Engineer: How does a nanobody grip a surface where oily side chains lie beside acidic ones, covering the first without stranding the second away from water? The target is an NAD-dependent DNA ligase from Bacillales, possibly just one domain of it.

Target sequence: MINKDNSEIIFFSDPVENLTHPFYKKQIVFTGALSTMTRSEASKQVKAYGGYLQGAVTQHTDFVVLGNKRRGISAKQHKAEQLIREGQDIQILIEDDFLWLISIPKKDDK

Starting nanobody: QVQLVETGGGLVQPGGSLRLSCTASGFTVRDEFMTWYRQAPGKQRELVAVIFRYGSRTNYTDSVRGRFTISRDNTKNMVYLQMNSLKPEDTAVYYCNVPRGDSWGQGTQVTVSS

Computed backbone of the complex, before any changes:
Amino acid sequence: MINKDNSEIIFFSDPVENLTHPFYKKQIVFTGALSTMTRSEASKQVKAYGGYLQGAVTQHTDFVVLGNKRRGISAKQHKAEQLIREGQDIQILIEDDFLWLISIPKKDDK
Amino acid sequence: QVQLVETGGGLVQPGGSLRLSCTASGFTVRDEFMTWYRQAPGKQRELVAVIFRYGSRTNYTDSVRGRFTISRDNTKNMVYLQMNSLKPEDTAVYYCNVPRGDSWGQGTQVTVSS
Repeated sequence: MINKDNSEIIFFSDPVENLTHPFYKKQIVFTGALSTMTRSEASKQVKAYGGYLQGAVTQHTDFVVLGNKRRGISAKQHKAEQLIREGQDIQILIEDDFLWLISIPKKDDK
Repeated sequence: QVQLVETGGGLVQPGGSLRLSCTASGFTVRDEFMTWYRQAPGKQRELVAVIFRYGSRTNYTDSVRGRFTISRDNTKNMVYLQMNSLKPEDTAVYYCNVPRGDSWGQGTQVTVSS
């Protein structure tokens, strides 16, 4: 008899209960306009995966998302790069990285 | 041109180990968000592991956490998947992927046979 616990395929699909999603319990800052969605739509996606939106980059920031319509290096990006040079564990994401993270397929049925 | 080639698959007994390699050309793996996926017969392709741009931040699907390790070697422009404590349910074709470029390798077969 096959153990049903071992037959489950696990997807990033429920941000409150999915502890493996990279955004879960993480602090995310956006900078620069996104080319694919509004800031409000992007914020809803982060919250759906259990992440927290921040308006400024701090030493507690986990991710800084660079929108494709950004014009040069923003103050937020400069601050993030400074903190990274100081040893903070901050990950810069381009817009395509963000899109991939929020588009991970859900388990539909089985 | 972006190209990805997976190697290191094979037949192994339960509890065994394998290291998969992903050789990248046409881009630098240090600058890329890199992933491993797997697809078992008759199932959808599922995410296994991710390594983020710059540095060593990683994440794993729950079924492999603590057994599999994704890493990269910037001098060889390669990404690895170390698979320990292998189980029959790990049997699949394994693919590395560069999501930004929508690039996939051809895959390498891993068979864990009891």

Analyst: All the structures and binding effects we discuss are computed predictions, not measurements. Numbering runs sequentially along each chain, without an antibody scheme. Each candidate is made from the best design so far, the parent, and compared with it.

Engineer: In the binder's CDR2, Phe52 rests against the target's Pro22, Phe63, Gln91, Leu93 and Leu101. Would phenylalanine 52 to glutamate be expected to raise or lower binding?

Analyst: Lower it, most likely. No reliable pose emerges, plausibly because burying a charge in this largely oily patch is costly.

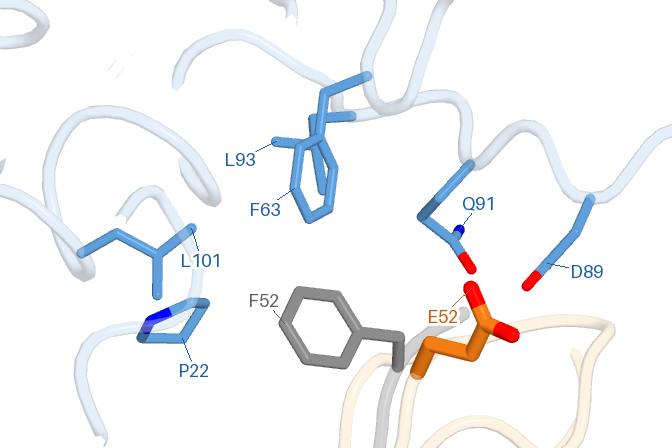
Phenylalanine 52 (gray) to glutamate (orange) is overlaid on the parent's pose, with target residues including Pro22, Phe63 and Leu93 in blue. Throughout, dashed lines are the polar contacts of just the one model drawn; the text follows the consensus of the predictions, so the two can differ.

Engineer: Phe33, in CDR1, touches target Asp97, Trp100 and Leu101. Would phenylalanine 33 to tyrosine make the binder better?

Analyst: Probably not; the prediction is worse, and the pose is uncertain. The added hydroxyl may lack room or a hydrogen-bond partner.

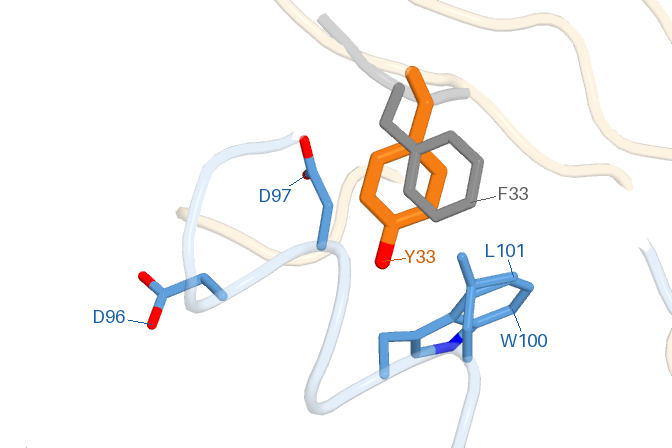
Phenylalanine 33 to tyrosine is overlaid on the parent's pose near target Asp97, Trp100 and Leu101.

Engineer: CDR2's Asn59 hydrogen-bonds to the backbone of target Thr20 and touches Pro22. Could asparagine 59 to histidine give a tighter hold?

Analyst: Yes, a tighter hold is predicted, and this becomes the parent. Histidine keeps both contacts and adds target His21, so its ring may cover this loop better. The pose shifts, and binder Arg53 leaves target Ile94.

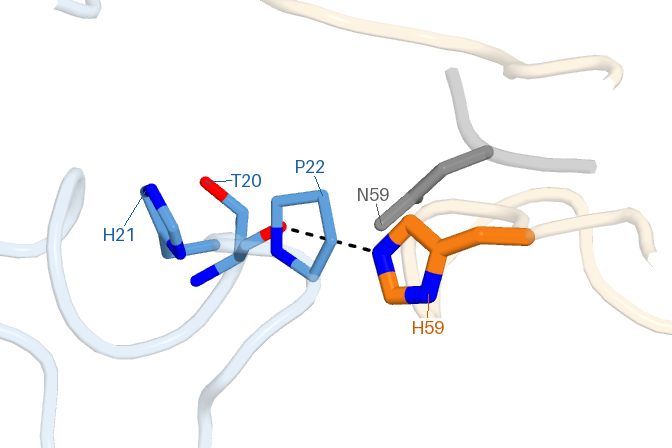
Asparagine 59 to histidine appears beside target Thr20, His21 and Pro22.

Engineer: Pro99, in CDR3, lies against target Trp100. Would proline 99 to phenylalanine raise or lower binding?

Analyst: Lower it sharply, by prediction, leaving no dependable pose. The large ring may crowd the tryptophan, or the loop may need proline's rigidity.

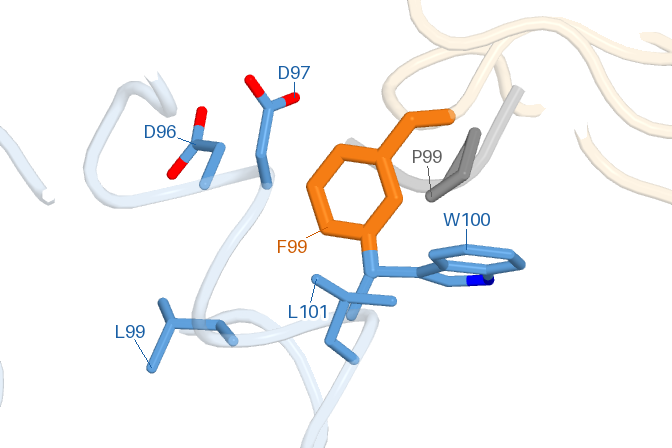
Proline 99 to phenylalanine is shown with target Asp97, Leu99 and Trp100.

Engineer: Binder Phe52 now contacts target Pro22, Phe63, Gln91 and Leu93. Would phenylalanine 52 to valine improve the binder?

Analyst: Probably not; it looks far worse in the prediction, with no convincing placement. Valine is oily but presumably too short to span those residues.

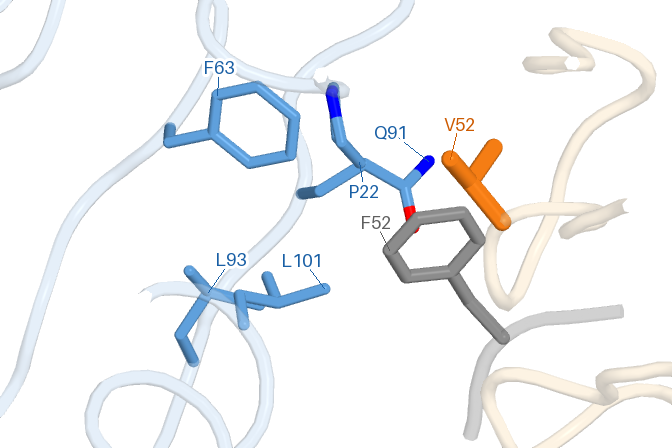
Phenylalanine 52 to valine is drawn among target Pro22, Phe63 and Leu93.

Engineer: Against that same patch, could phenylalanine 52 to leucine tighten the hold?

Analyst: No, the predicted hold is much looser, and the pose is unresolved. Leucine reaches farther than valine, so the flat aromatic shape may matter as well as oiliness.

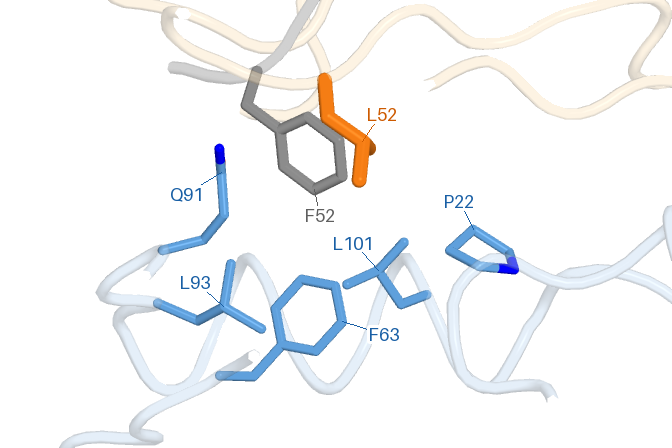
Phenylalanine 52 to leucine is shown with target Pro22, Phe63 and Leu93.

Engineer: CDR2's Arg53 forms a salt bridge with target Asp97, while binder Pro99 meets target Trp100. Would arginine 53 to threonine plus proline 99 to valine raise or lower binding?

Analyst: A large drop is predicted, with no trustworthy pose. Losing the charge pair or loosening CDR3 could be responsible; this candidate cannot separate them.

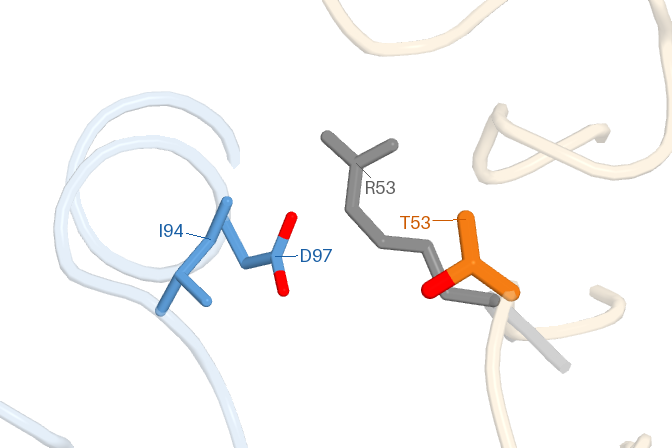
Arginine 53 to threonine is overlaid on the parent's pose beside target Ile94 and Asp97.

Engineer: In CDR2, Tyr54 grazes target Gln91. Binder Arg57 lies against target Asp62, Phe63, Asp89 and Gln91, salt-bridging both aspartates and hydrogen-bonding to Asp89's backbone. Would tyrosine 54 to phenylalanine plus arginine 57 to tyrosine make a better binder?

Analyst: Probably not; predicted binding looks unchanged, so the parent stays. Phe54 makes no lasting contact, and Tyr57 rests on target Phe63 and Gln91. The salt bridges may be worth less than they appear.

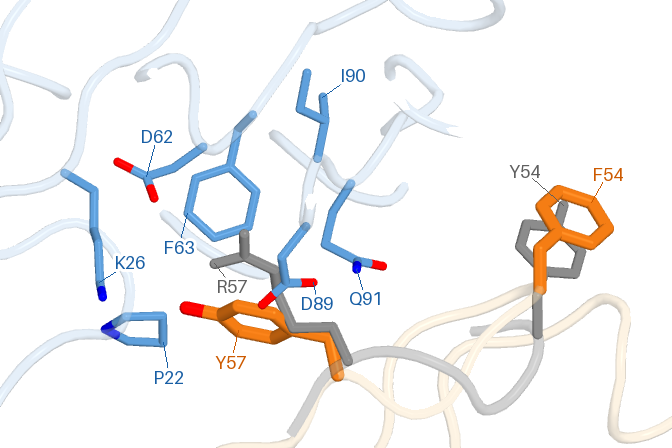
Tyrosine 54 to phenylalanine and arginine 57 to tyrosine appear with target Asp62, Phe63, Asp89 and Gln91.

Engineer: Starting from those same arginine contacts, could arginine 57 to tyrosine alone give a tighter hold?

Analyst: No, the modelled hold stays similar, and the mutation is not kept. Tyrosine touches the same residues and hydrogen-bonds to target Asp62, perhaps compensating for the lost bridges. The binder's own Asp62 also meets target Thr20.

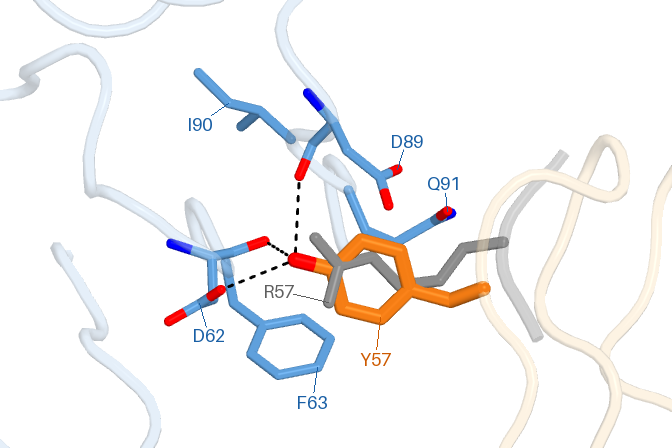
Arginine 57 to tyrosine is drawn beside target Asp62, Phe63, Asp89 and Gln91.

Engineer: Would phenylalanine 52 to glycine, removing the ring that touches target Pro22, Phe63, Gln91 and Leu93, raise or lower binding?

Analyst: Lower it greatly, the prediction says, and no clear pose remains. Glycine probably leaves the patch uncovered and makes CDR2 floppier.

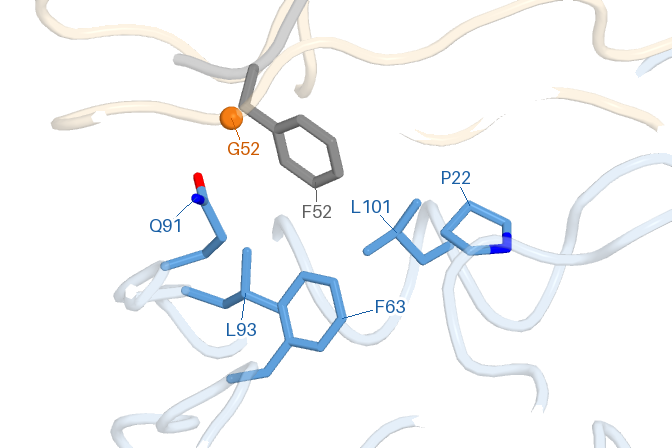
Phenylalanine 52 to glycine is shown among target Pro22, Phe63 and Leu93.

Engineer: Binder Arg57 still bridges target Asp62 and Asp89. Would arginine 57 to threonine make the binder better?

Analyst: Probably not; it is computed to be about equal, so arginine stays. Threonine hydrogen-bonds to target Asp89 and Gln91 and leans on the latter. This polar spot seems to accept several kinds of partner.

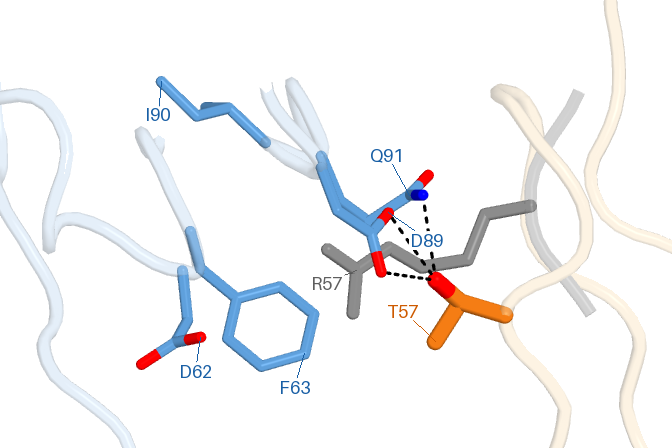
Arginine 57 to threonine appears with target Asp62, Asp89 and Gln91.

Engineer: Binder Arg53 pairs with target Asp97. Could arginine 53 to glutamate strengthen the hold?

Analyst: No, a far looser hold is expected, with no reliable pose. Reversing the charge likely turns attraction to the aspartate into repulsion.

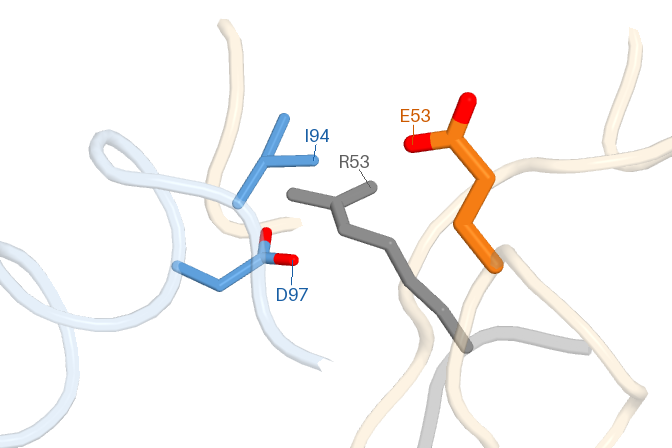
Arginine 53 to glutamate is drawn near target Ile94 and Asp97.

Engineer: CDR2's Val50 touches target Trp100 in the starting design but has no steady contact in this parent. Would valine 50 to phenylalanine raise or lower binding?

Analyst: Raise it greatly, by prediction, making this the new parent. The ring reaches target Pro22, Trp100, Leu101 and Ile104, probably filling an oily hollow that valine leaves open. Binder Asp62 also gains contact with target Thr20.

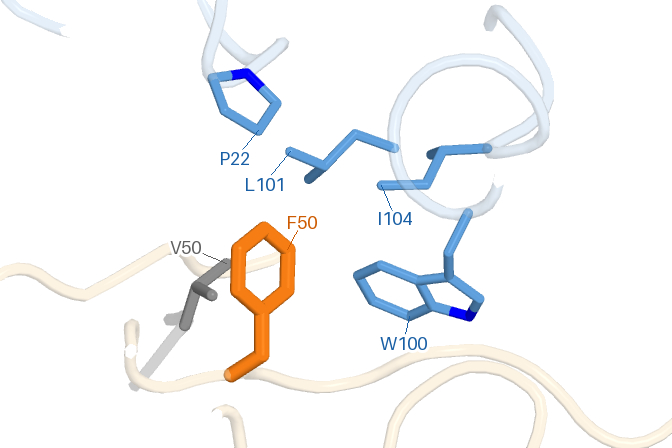
Valine 50 to phenylalanine is shown with target Pro22, Trp100, Leu101 and Ile104.

Engineer: CDR3's Arg100 lies along target Asp96, Leu99 and Trp100, with a salt bridge to Asp96. Would arginine 100 to phenylalanine improve the binder?

Analyst: Probably, yes; the prediction improves, and the mutation is carried forward. Phenylalanine keeps the target Leu99 and Trp100 contacts, the pose shifts, and binder Phe33 gains target Leu93. Nonpolar packing apparently outweighs the lost bridge.

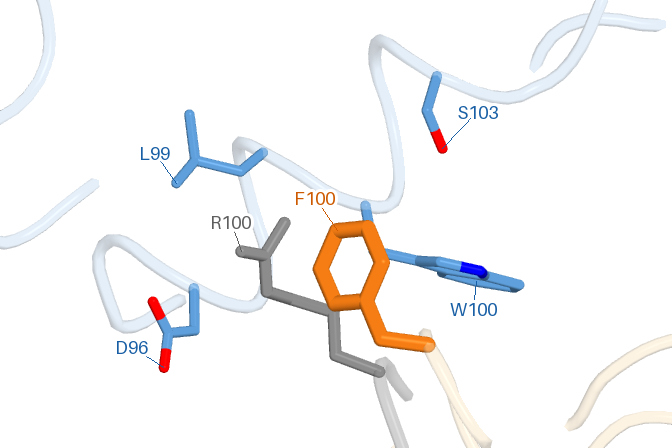
Arginine 100 to phenylalanine appears beside target Asp96, Leu99 and Trp100.

Engineer: Asp102, also in CDR3, has no persistent target contact. Could aspartate 102 to phenylalanine give a tighter hold?

Analyst: No, the computed hold is looser. Phenylalanine finds no steady partner either, but the pose moves. Binder Leu47 and Phe50 lose target Ile104, while Leu47 gains target Trp100 and binder Phe100 gains target Asp96. The effect seems indirect, and these contacts don't clearly explain it.

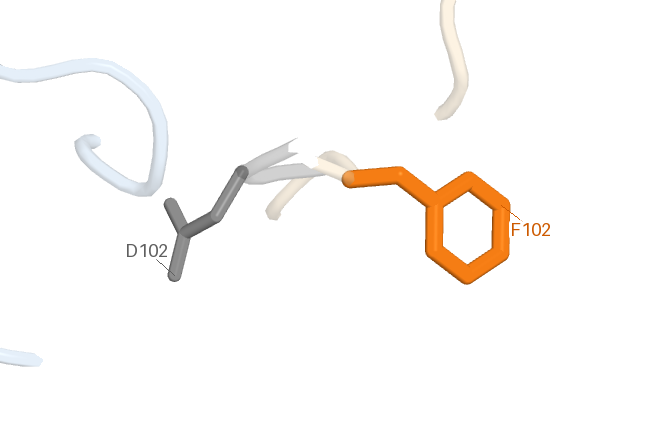
Aspartate 102 to phenylalanine is shown with the parent laid onto the new pose and no target residue near enough to draw.

Engineer: Binder Phe33 touches target Leu93, Asp97, Trp100 and Leu101. Binder His59 covers target Thr20, His21 and Pro22, hydrogen-bonding to Thr20's backbone. Would phenylalanine 33 to leucine plus histidine 59 to asparagine raise or lower binding?

Analyst: Raise it, according to the prediction, so both enter the parent. Leu33 keeps target Asp97 and Trp100, while the restored Asn59 only brushes His21 and Pro22. In the shifted pose, binder Leu47, Phe52 and Arg53 gain target Trp100, Pro22 and Ile94, respectively. The interface may settle better overall, but neither mutation can be credited alone.

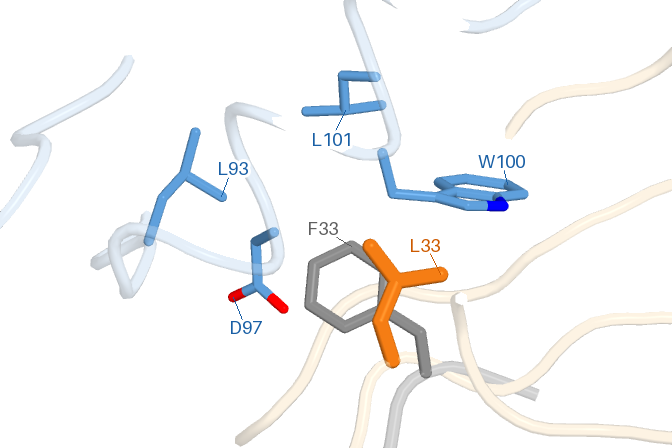
Phenylalanine 33 to leucine is drawn with target Leu93, Asp97, Trp100 and Leu101.

Engineer: Binder Arg53 now has a backbone hydrogen bond with target Gln91, touches Ile94 and Asp97, and salt-bridges the latter. Would arginine 53 to glutamine make the binder better?

Analyst: Probably not; it is predicted to be worse. The pose shifts, and glutamine keeps the backbone bond and hydrogen-bonds to target Asp97, but loses Ile94. A neutral amide seems an incomplete substitute for arginine's charge and reach.

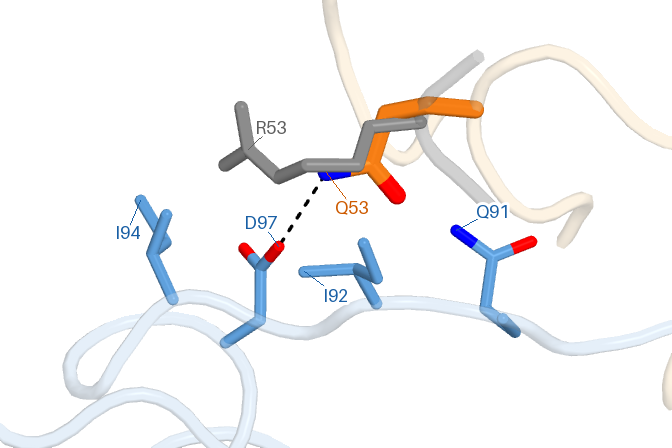
Arginine 53 to glutamine appears near target Gln91, Ile94 and Asp97.

Engineer: The parent keeps those Arg53 contacts, and its Arg57 touches target Phe63 and bridges Asp62 and Asp89. Could arginine 53 to leucine plus arginine 57 to asparagine tighten the hold?

Analyst: No, a much looser hold is predicted, without a dependable pose. Earlier candidates make the lost pairing with target Asp97 the likelier cause, though neither mutation is isolated.

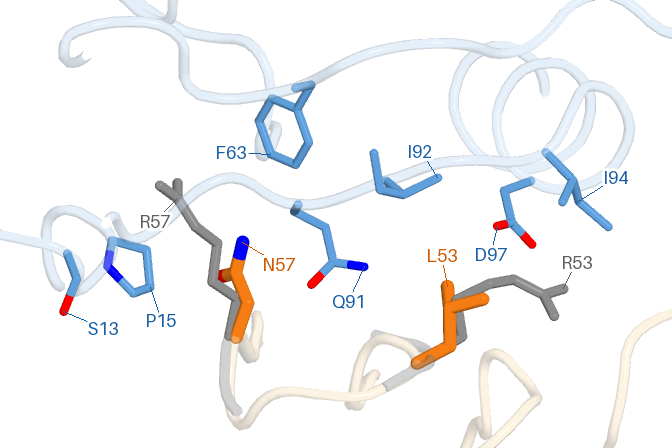
Arginine 53 to leucine and arginine 57 to asparagine are overlaid on the parent's pose near target Phe63, Gln91, Ile94 and Asp97.

Engineer: Which design comes out best overall?

Analyst: The one carrying phenylalanine 33 to leucine, valine 50 to phenylalanine and arginine 100 to phenylalanine, with position 59 back at asparagine. It is predicted to bind far better than the start, with a confidently modelled interface.

Final sequence: QVQLVETGGGLVQPGGSLRLSCTASGFTVRDELMTWYRQAPGKQRELVAFIFRYGSRTNYTDSVRGRFTISRDNTKNMVYLQMNSLKPEDTAVYYCNVPFGDSWGQGTQVTVSS

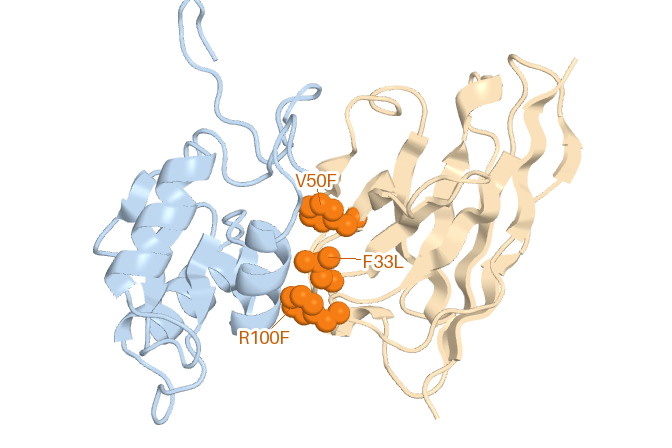
The whole final complex shows the target in pale blue and the binder in pale orange, with side chains that differ from the start as orange spheres.

Engineer: So what does this target want from a binder?

Analyst: The predictions favor broad nonpolar coverage around target Trp100. Binder Leu33, Thr35, Leu47, Phe50, Pro99 and Phe100 surround it, and framework Tyr37 hydrogen-bonds to it. Phenylalanine suits binder position 50, where it brings the largest predicted gain, position 100, where it also meets target Leu99, and position 52, where no replacement tried matches it on the patch around target Phe63.

They also favor keeping binder Arg53 opposite target Asp97. Other salt bridges look more negotiable: binder position 57 does about as well with tyrosine or threonine. Histidine at 59 helps in one setting, yet the best design does without it.

In the binder, the predictions argue against shrinking Phe52 or making it acidic, neutralizing or reversing the charge at 53, and placing tyrosine at 33 or phenylalanine at 99 or 102. An added ring appears to pay only where it has both room and an oily surface to meet.